# Editing a nanobody against cysteine proteinase inhibitor 6

Let's begin with the surface our nanobody covers. It takes in part of a helix, the face of a neighbouring sheet and the loops alongside. The target is cysteine proteinase inhibitor 6 from Phtheirospermum japonicum, possibly just one domain of it.

Here is the target: MYSFQAAASSAAVPGDFQPIKNLTDPSVVKIAKFAVAAHNKQPKATKLELDRIIGGRVRVADGFTYRLTISTTGKSSITKKIEIYSASVFQKLGGKVLKLISFQKNFKN

And here is the starting nanobody: QVQLVESGGGLVQVGGSLRLSCVVSGSISGLGILGWYRQAPGKRREMVADILFEDLAAYAGSVKGRFTISRDNAKKTSYLQMNNVKPEDTGVYYCRLGGLDDYWGQGTQVTVSS

Predicted starting complex, target first:
């Protein structure tokens, strides 16, 4: 029993970013939590808590690159202000190595 | 408790085909990344394929174009279609669920013979 396969998608060639359809998927939640935690570990970072995953896109290449839009609150007082961030995270194939690429506040009028 | 149960391993001739299945059972809120890994004797376990959602798959270079990962989220099942198998594909194949926590199956032996 023999078959020939056409070339499948390649991890070595970056694909296009595609919308994340299920924002509650555990893999997406893990990335958002990692992004906030990694931000909080930076020496002069304002400490944040993840509020909500608003949206995101993902692509495959030599791993998965996520670009998430999230809402956060500060770890300060009783009244917590909601702020919006863009986070980019790389997840190496095999899943355990995560790298925060960027974490930037989104400014709205 | 979450369990992963592999099936479909066995003996296959060089150039042949084999399909592995992994059924996820237990209490989980979602699946996350489903993957297949393999380990040859005396070597480290290596990734073979990962699939995110139902449609975003990545492959090790050594299997690209020969293996296809897929999943059926309603059945909580992942599949690895192994085509045009080679002797270096011999090993124990493990299913992985990589969500908030990591879960592994017990492994299923694949042996490629000439």
């Amino acid at each position: 029993m023999y078959s020939f396969q056409a070339a499948a998608s390649s991890a070595a060639v970056p694909g296009d970013f595609q919308p994340i359809k299920n924002l509650t998927d555990p893999s997406v939640v893990k990335i958002a939590k990692f992004a906030v935690a990694a931000h909080n570990k930076q020496p002069k970072a304002t400490k944040l808590e993840l509020d909500r995953i608003i949206g995101g896109r993902v692509r495959v290449a030599d791993g998965f690159t996520y670009r998430l839009t999230i809402s956060t609150t500060g770890k300060s007082s009783i009244t917590k202000k909601i702020e919006i961030y863009s986070a980019s995270v790389f997840q190496k194939l095999g899943g355990k190595v995560l790298k925060l690429i960027s974490f930037q506040k989104n400014f709205k009028n | 408790q979450v369990q992963l149960v592999e099936s479909g391993g066995g003996l296959v001739q060089v150039g042949g085909s084999l399909r592995l299945s992994c059924v996820v059972s237990g209490s989980i809120s979602g699946l996350g990344i489903l993957g297949w890994y393999r380990q040859a004797p005396g070597k480290r376990r290596e990734m073979v394929a990962d699939i995110l959602f139902e449609d975003l798959a990545a492959y090790a270079g050594s299997v690209k174009g020969r293996f296809t990962i897929s999943r059926d989220n309603a059945k909580k099942t992942s599949y690895l279609q192994m085509n045009n198998v080679k002797p270096e594909d011999t090993g124990v194949y493990y299913c992985r669920l990589g969500g908030l926590d990591d879960y592994w199956g017990q492994g299923t032996q694949v042996t490629v013979s000439s």

Every structure and binding effect we discuss is computed, and none is measured. Numbering runs sequentially along each chain, with no antibody scheme.

At the outset, the binder's CDR2 lays L52, F53 and L56 across a largely hydrophobic patch that includes the target's I20, V28, V58, V60, F64 and Y66. The binder's Y37 and D50 hydrogen bond to the backbone of target G94, and its L100, in CDR3, rests against the helix. Every edit is in the binder, and each trial is compared with the best design so far, which we call the working design.

## Trial 1: R96E

In the R96E variant, the predicted bond with the target is far weaker than in the working design. The binder's R96, in CDR3, sits near the target's K30, so glutamate might seem to turn repulsion into attraction. Yet no reliable bound arrangement emerges, leaving no new contacts to inspect. Perhaps the arginine does a job that outweighs the nearby positive charge. It stays.

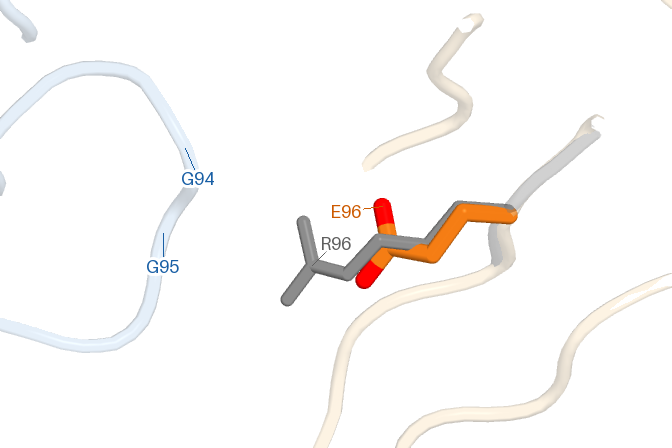
R96E is laid onto the earlier pose near target G94 and G95, with the old side chain gray, the new one orange and target residues blue. In every panel, a dashed line is a polar contact in that particular model; a bond that most other predictions lack is treated as absent in the text.

## Trial 2: L34M

The binder bearing L34M is predicted to engage the target more tightly than the working design does. Neither leucine nor methionine at this CDR1 position makes lasting contact with the target, so direct contacts cannot explain the gain. The binder does sit differently, and the more flexible methionine may act through the nanobody's internal packing. We carry L34M forward.

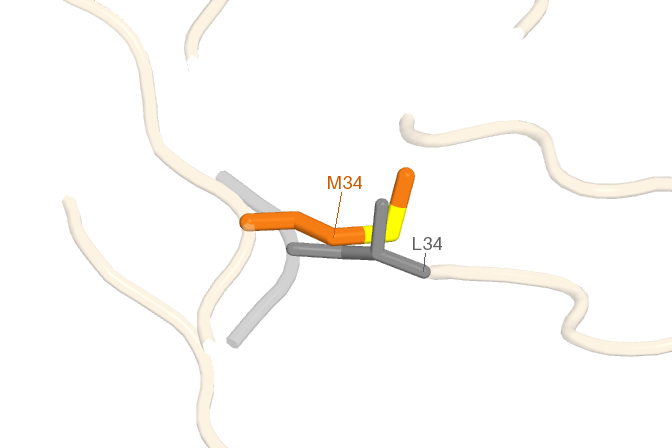
L34M is shown with no target residue near enough to draw.

## Trial 3: L100N

For the L100N variant, predicted affinity falls relative to the working design. In the current pose, the binder's L100 leans on the target's K30, whereas asparagine only grazes P26 and K30. Remember that lysine has a long hydrocarbon stem beneath its charge. A short, polar side chain probably covers that stem poorly, and we keep leucine.

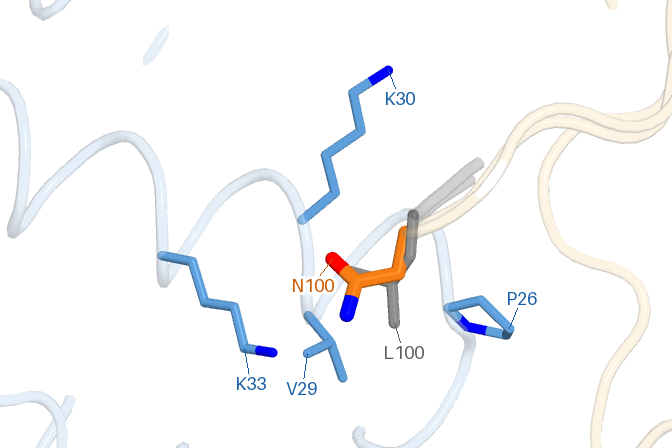
L100N is shown beside target P26, V29, K30 and K33.

## Trial 4: D50I

If we introduce D50I, the computed verdict for binding is impairment. The binder's D50, in CDR2, touches the target's F64 and hydrogen bonds to the backbone of G94. Isoleucine keeps F64 and adds target L93, but its side chain cannot hydrogen bond. A second bond to that backbone, which the binder's R96 makes in the working design, also disappears. The extra hydrophobic contact apparently does not repay those losses, so aspartate stays.

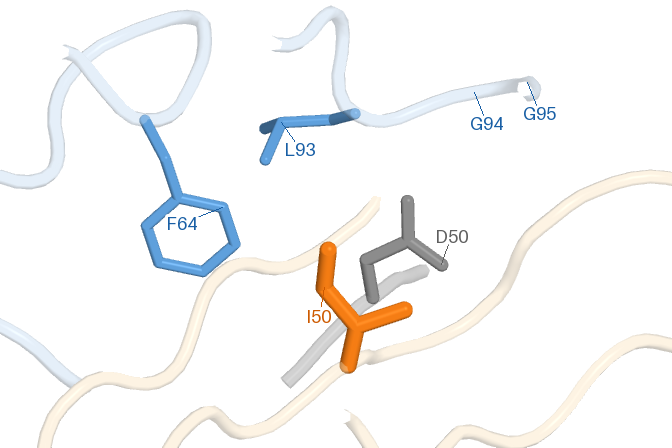
D50I is shown with target F64, L93, G94 and G95.

## Trial 5: D50Y

Built into the working design, D50Y greatly loosens predicted binding. Tyrosine reaches the target's V60, F64 and L93, but gives up the aspartate's bond to G94, and the binder moves. Its Y37 loses a hydrogen bond to target G94, its I33 leaves target S27, and its L52 leaves target Y66. The ring seems to find room at its neighbours' expense, and we set it aside.

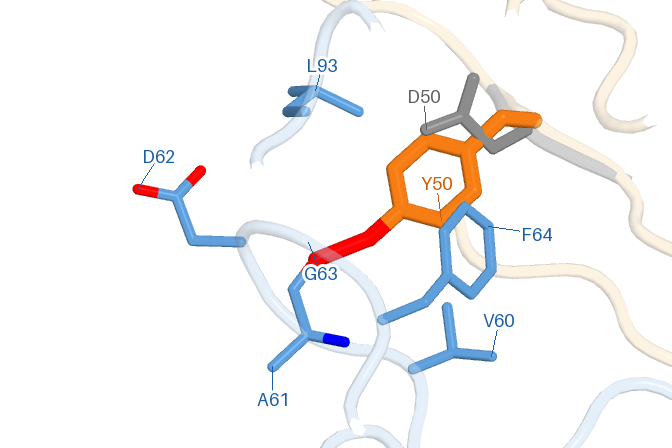
D50Y is shown, with the old binder laid onto the new pose, near target V60, D62, F64 and L93.

## Trial 6: G99S and L100W

With G99S and L100W together, the modelled bond with the target is stronger than in the working design. The binder's G99 only skims the helix, while S99 makes a backbone hydrogen bond with the target's K30. Where leucine covered K30 alone, tryptophan spreads over target P26, V29 and K30, a plausible fit for a broad, flat ring.

Elsewhere, the binder's R96 is no longer close to the like charge of target K30, and its I33 loses its hold on target F64. This trial cannot divide the credit between the edits. Both go forward.

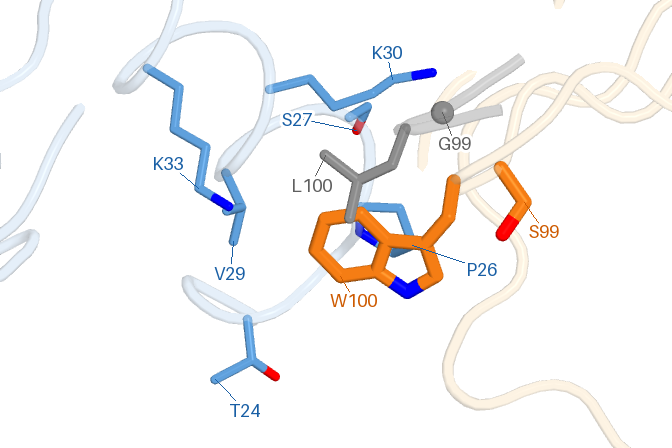
G99S and L100W are shown against target P26, S27, V29 and K30.

## Trial 7: G30S and G32R

The binder bearing G30S and G32R is expected to engage the target far less tightly than the working design does. These two CDR1 glycines lie lightly against the target's D25 to S27 stretch. Serine merely brushes target D25, and arginine brushes S27. Meanwhile the binder repositions, and its W100 loses target V29. The loop may need glycine's small size or backbone freedom, though we cannot say at which position. Both glycines stay.

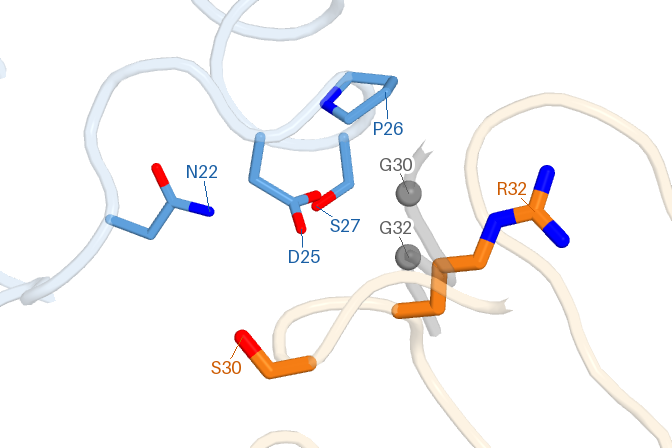
G30S and G32R are shown near target N22, D25, P26 and S27.

## Trial 8: L52F and L56V

For the variant with L52F and L56V, computed affinity falls steeply. At binder position 52, phenylalanine keeps the target's F64 and Y66 and adds S27, V28 and V58. At 56, the shorter valine holds target V58 and F64 but lets go of V60.

The binder settles differently. Its G32 gains a backbone hydrogen bond with target D25, its E54 forms a salt bridge with K21, and its I33 regains F64, while its Y37 loses the bond to G94. Notice that new contacts need not mean a better fit. We keep neither edit.

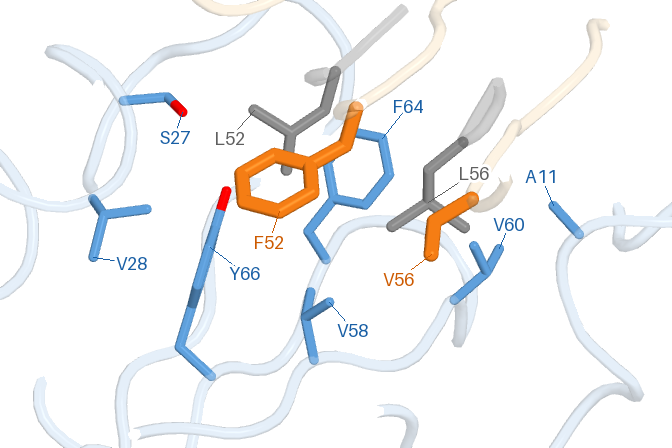
L52F and L56V are shown among target V28, V58, V60, F64 and Y66.

## Trial 9: L56T

If L56T goes in, the predicted result is impaired binding. The binder's L56 spans the target's V58, V60 and F64, and threonine retains only F64. The binder's L52 picks up target V58 and its A58 picks up F64, but its F53 slips off V28. This hydrophobic strand surface appears to prefer leucine's reach to a shorter, partly polar side chain. Leucine stays.

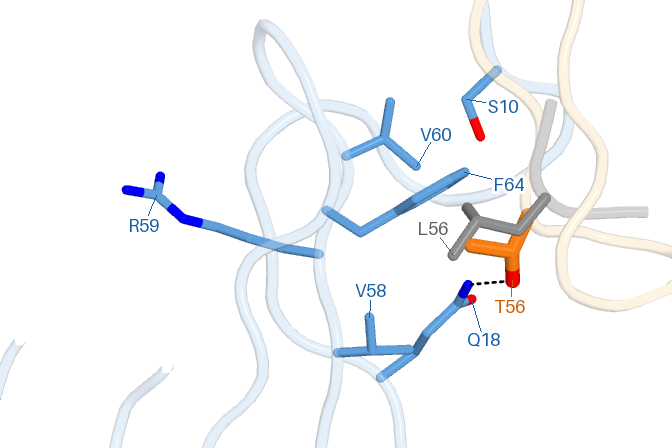
L56T is shown beside target V58, R59, V60 and F64.

## Trial 10: L52F

Introduced alone, L52F sharply loosens modelled binding. Again the ring adds the target's S27, V28 and V58 to leucine's partners, F64 and Y66. This time the binder's F53 loses target V28, which suggests that the new ring crowds its neighbour. So L52F is enough for a large predicted loss without L56V, and we keep L52.

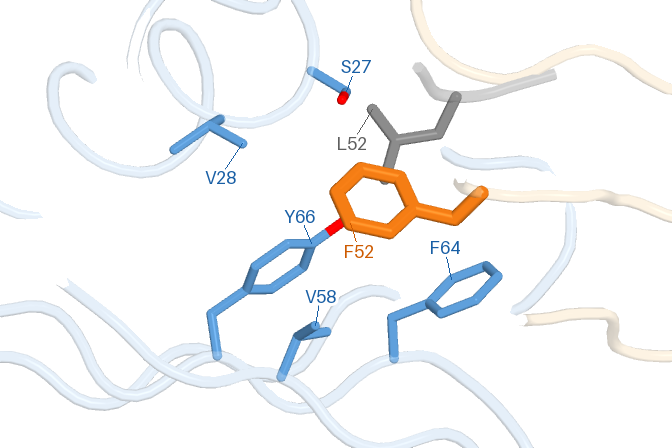
L52F is shown among target S27, V28, V58, F64 and Y66.

## Trial 11: W100F

In the W100F variant, the predicted bond with the target is about as strong as in the working design. Phenylalanine keeps the target's P26 and V29 but gives up K30. The binder's R96 loses its hydrogen bond to target G94, while its Y37 and M47 settle against that glycine and its I33 meets F64. A smaller aromatic ring seems adequate, but with no clear gain, tryptophan stays.

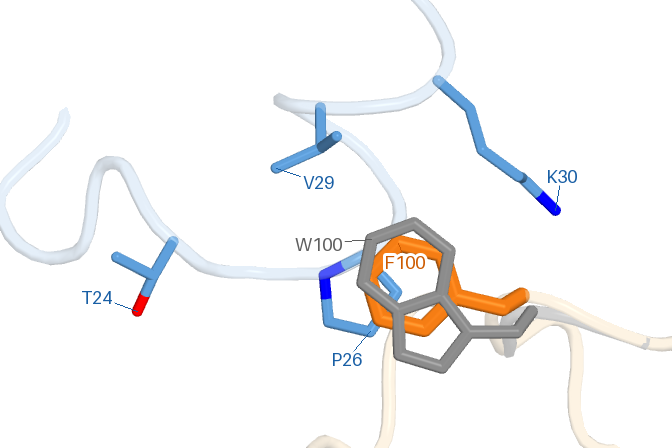
W100F is shown against target T24, P26, V29 and K30.

## Trial 12: D55H and D102L

The binder bearing D55H and D102L is predicted to hold the target less tightly than the working design does. In CDR2, histidine turns a faint contact with the target's Q18 into a hydrogen bond. In CDR3, leucine removes the aspartate's salt bridge with the target's K96 and finds no lasting partner.

The binder's I33 gains target F64, but its S99 loses the bond to K30, and its W100 loses V29 and K30. The salt bridge may help position CDR3, although the paired edits leave the cause open. Neither is kept.

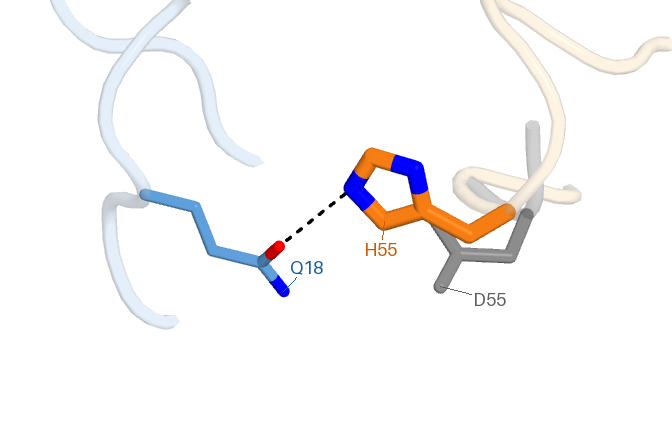
D55H is shown beside target Q18.

## Trial 13: D50Y and G98Q

For the variant with D50Y and G98Q, expected affinity falls. Tyrosine lies against the target's F64, L93 and G94, once more without the aspartate's hydrogen bond. In CDR3, glutamine exchanges glycine's glancing contact with target K30 for equally light ones with G94 and G95. The drop is milder than in trial 5, but the working design has changed too, so we cannot credit glutamine. We leave both out.

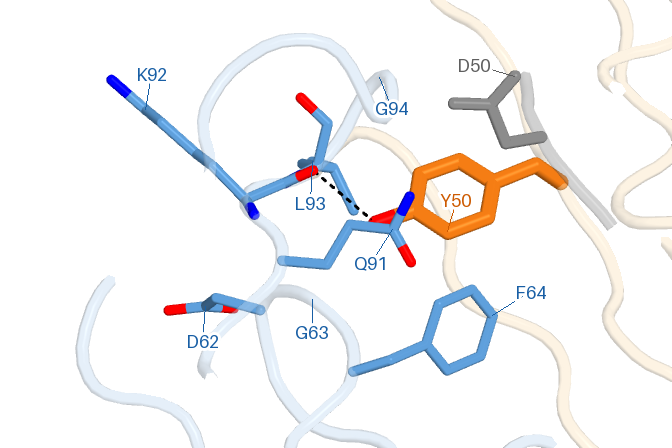
D50Y is shown near target F64, Q91, L93 and G94.

## Trial 14: W100L

If we return to leucine with W100L, the computed verdict is weaker binding. Of tryptophan's partners on the target, P26, V29 and K30, leucine keeps only P26, though the binder's I33 regains target F64. Since S99 is still present, this isolates a contribution from tryptophan. Together with the phenylalanine result, it suggests that an aromatic ring covers this helix best. W100 stays.

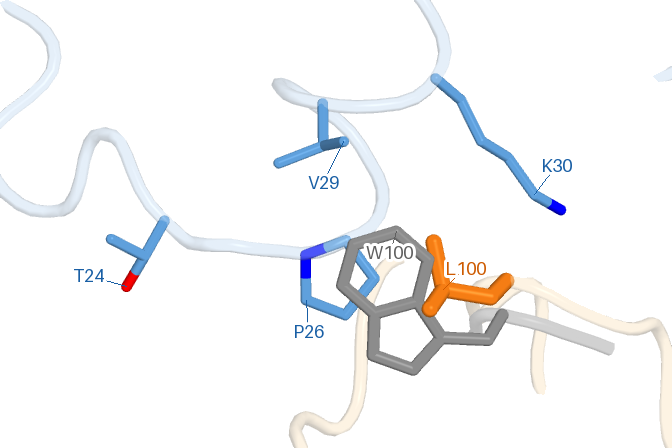
W100L is shown against target T24, P26, V29 and K30.

## Trial 15: L52R and F53G

Put into the working design, L52R and F53G loosen predicted binding. Arginine keeps contact with the target's F64 and hydrogen bonds to Y66 and Q91. Glycine, though, abandons the phenylalanine's contacts with target I20, D25 and V28. The binder also gains backbone hydrogen bonds, G32 with target D25 and W100 with K30, and its A58 meets F64. Losing the ring may outweigh all this, but the arginine could also be at fault. We keep neither.

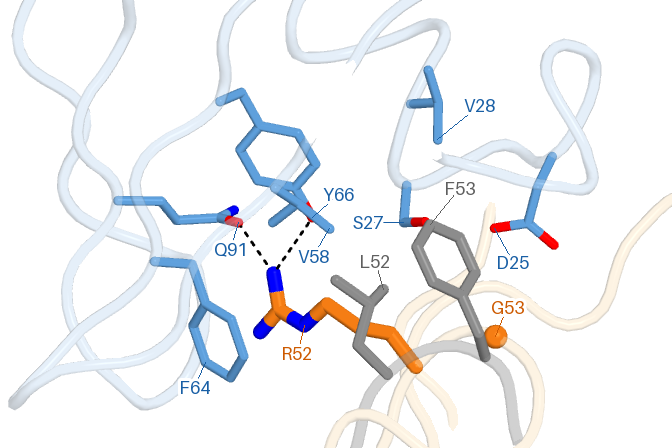
L52R and F53G are shown among target D25, V28, F64, Y66 and Q91.

## Trial 16: I33P

In the I33P variant, the modelled bond with the target is much weaker than in the working design. The binder's I33, in CDR1, lightly touches the target's S27, F64, Y66 and Q91, while proline presses on S27 alone. The binder's L52 loses target Y66, its R96 loses the bond to G94, and its W100 trades packing against K30 for a backbone hydrogen bond. Its A58 gains target F64. Proline restricts the backbone and lacks an amide hydrogen, so it may distort the loop. We discard it.

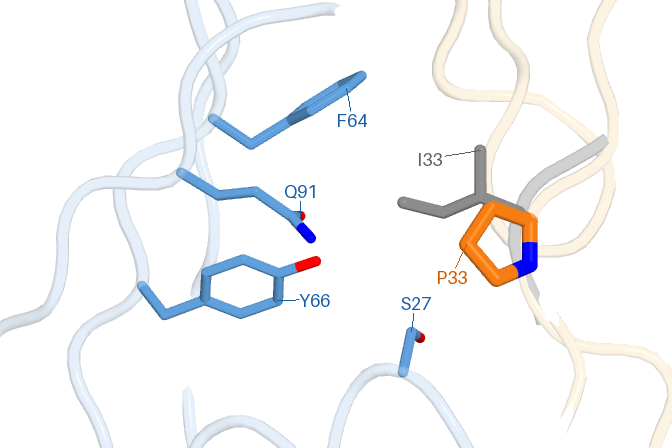
I33P is shown with target S27, F64, Y66 and Q91.

## Trial 17: I33M and G98R

The binder bearing I33M and G98R is predicted to engage the target more tightly than the working design does. In place of isoleucine's faint contacts, methionine rests on the target's F64 and makes a backbone hydrogen bond with S27. Where glycine grazed target K30, arginine also brushes S27, Q91, G94 and G95.

The binder shifts, and its D50 loses both target F64 and the bond to G94, so that bond is apparently dispensable in this pose. Methionine's flexible reach is a plausible source of the gain, but neither edit is tested alone. Both go forward.

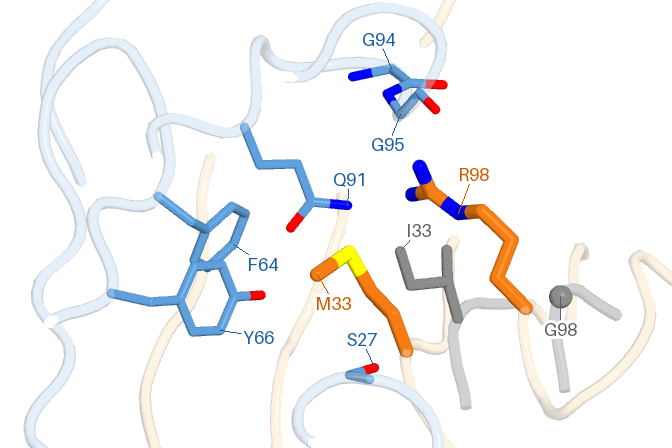
I33M and G98R are shown with target S27, F64, Y66, Q91, G94 and G95.

## The resulting design

Our best design overall carries I33M, L34M, G98R, G99S and L100W. It is predicted to bind far better than the starting nanobody, and its interface is modelled with confidence.

Here is its sequence: QVQLVESGGGLVQVGGSLRLSCVVSGSISGLGMMGWYRQAPGKRREMVADILFEDLAAYAGSVKGRFTISRDNAKKTSYLQMNNVKPEDTGVYYCRLRSWDDYWGQGTQVTVSS

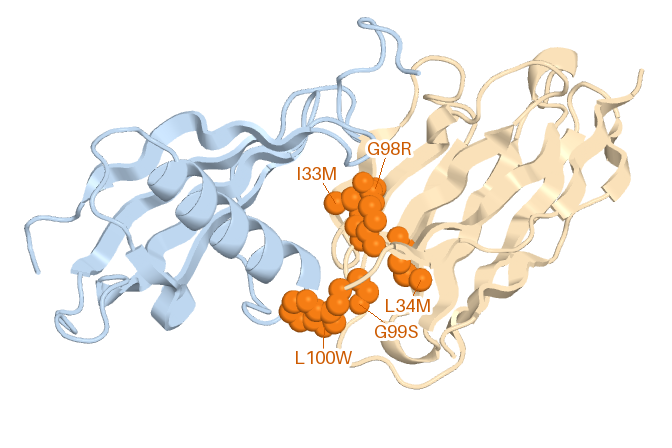
The whole complex shows the target in pale blue, the binder in pale orange and the side chains that differ from the start as orange spheres.

## What this target wants from a binder

Over the target's hydrophobic patch, the predictions favor closely fitted nonpolar side chains. That means binder L52 against F64 and Y66, F53 against I20, D25 and V28, and L56 across V58, V60 and F64. The binder's M33 and A58 also meet target F64, and its M47 covers Y2 and L93.

Along the target's helix, they favor tryptophan or phenylalanine at binder position 100, over P26 and V29, alongside backbone hydrogen bonds from M33 to target S27 and from S99 to target K30. Near the target's G94 loop, they favor binder R96, which bonds to its backbone, and aspartate over isoleucine or tyrosine at 50, even though that aspartate's own bond is eventually lost. They also favor methionine at binder position 34, away from direct contact.

The predictions argue against glutamate at binder position 96, proline at 33, phenylalanine at 52, threonine at 56, and leucine or asparagine at 100. Less certainly, since these come from paired edits, they favor keeping the binder's G30, G32, F53 and D102. Throughout, weigh each new contact against what its neighbours lose.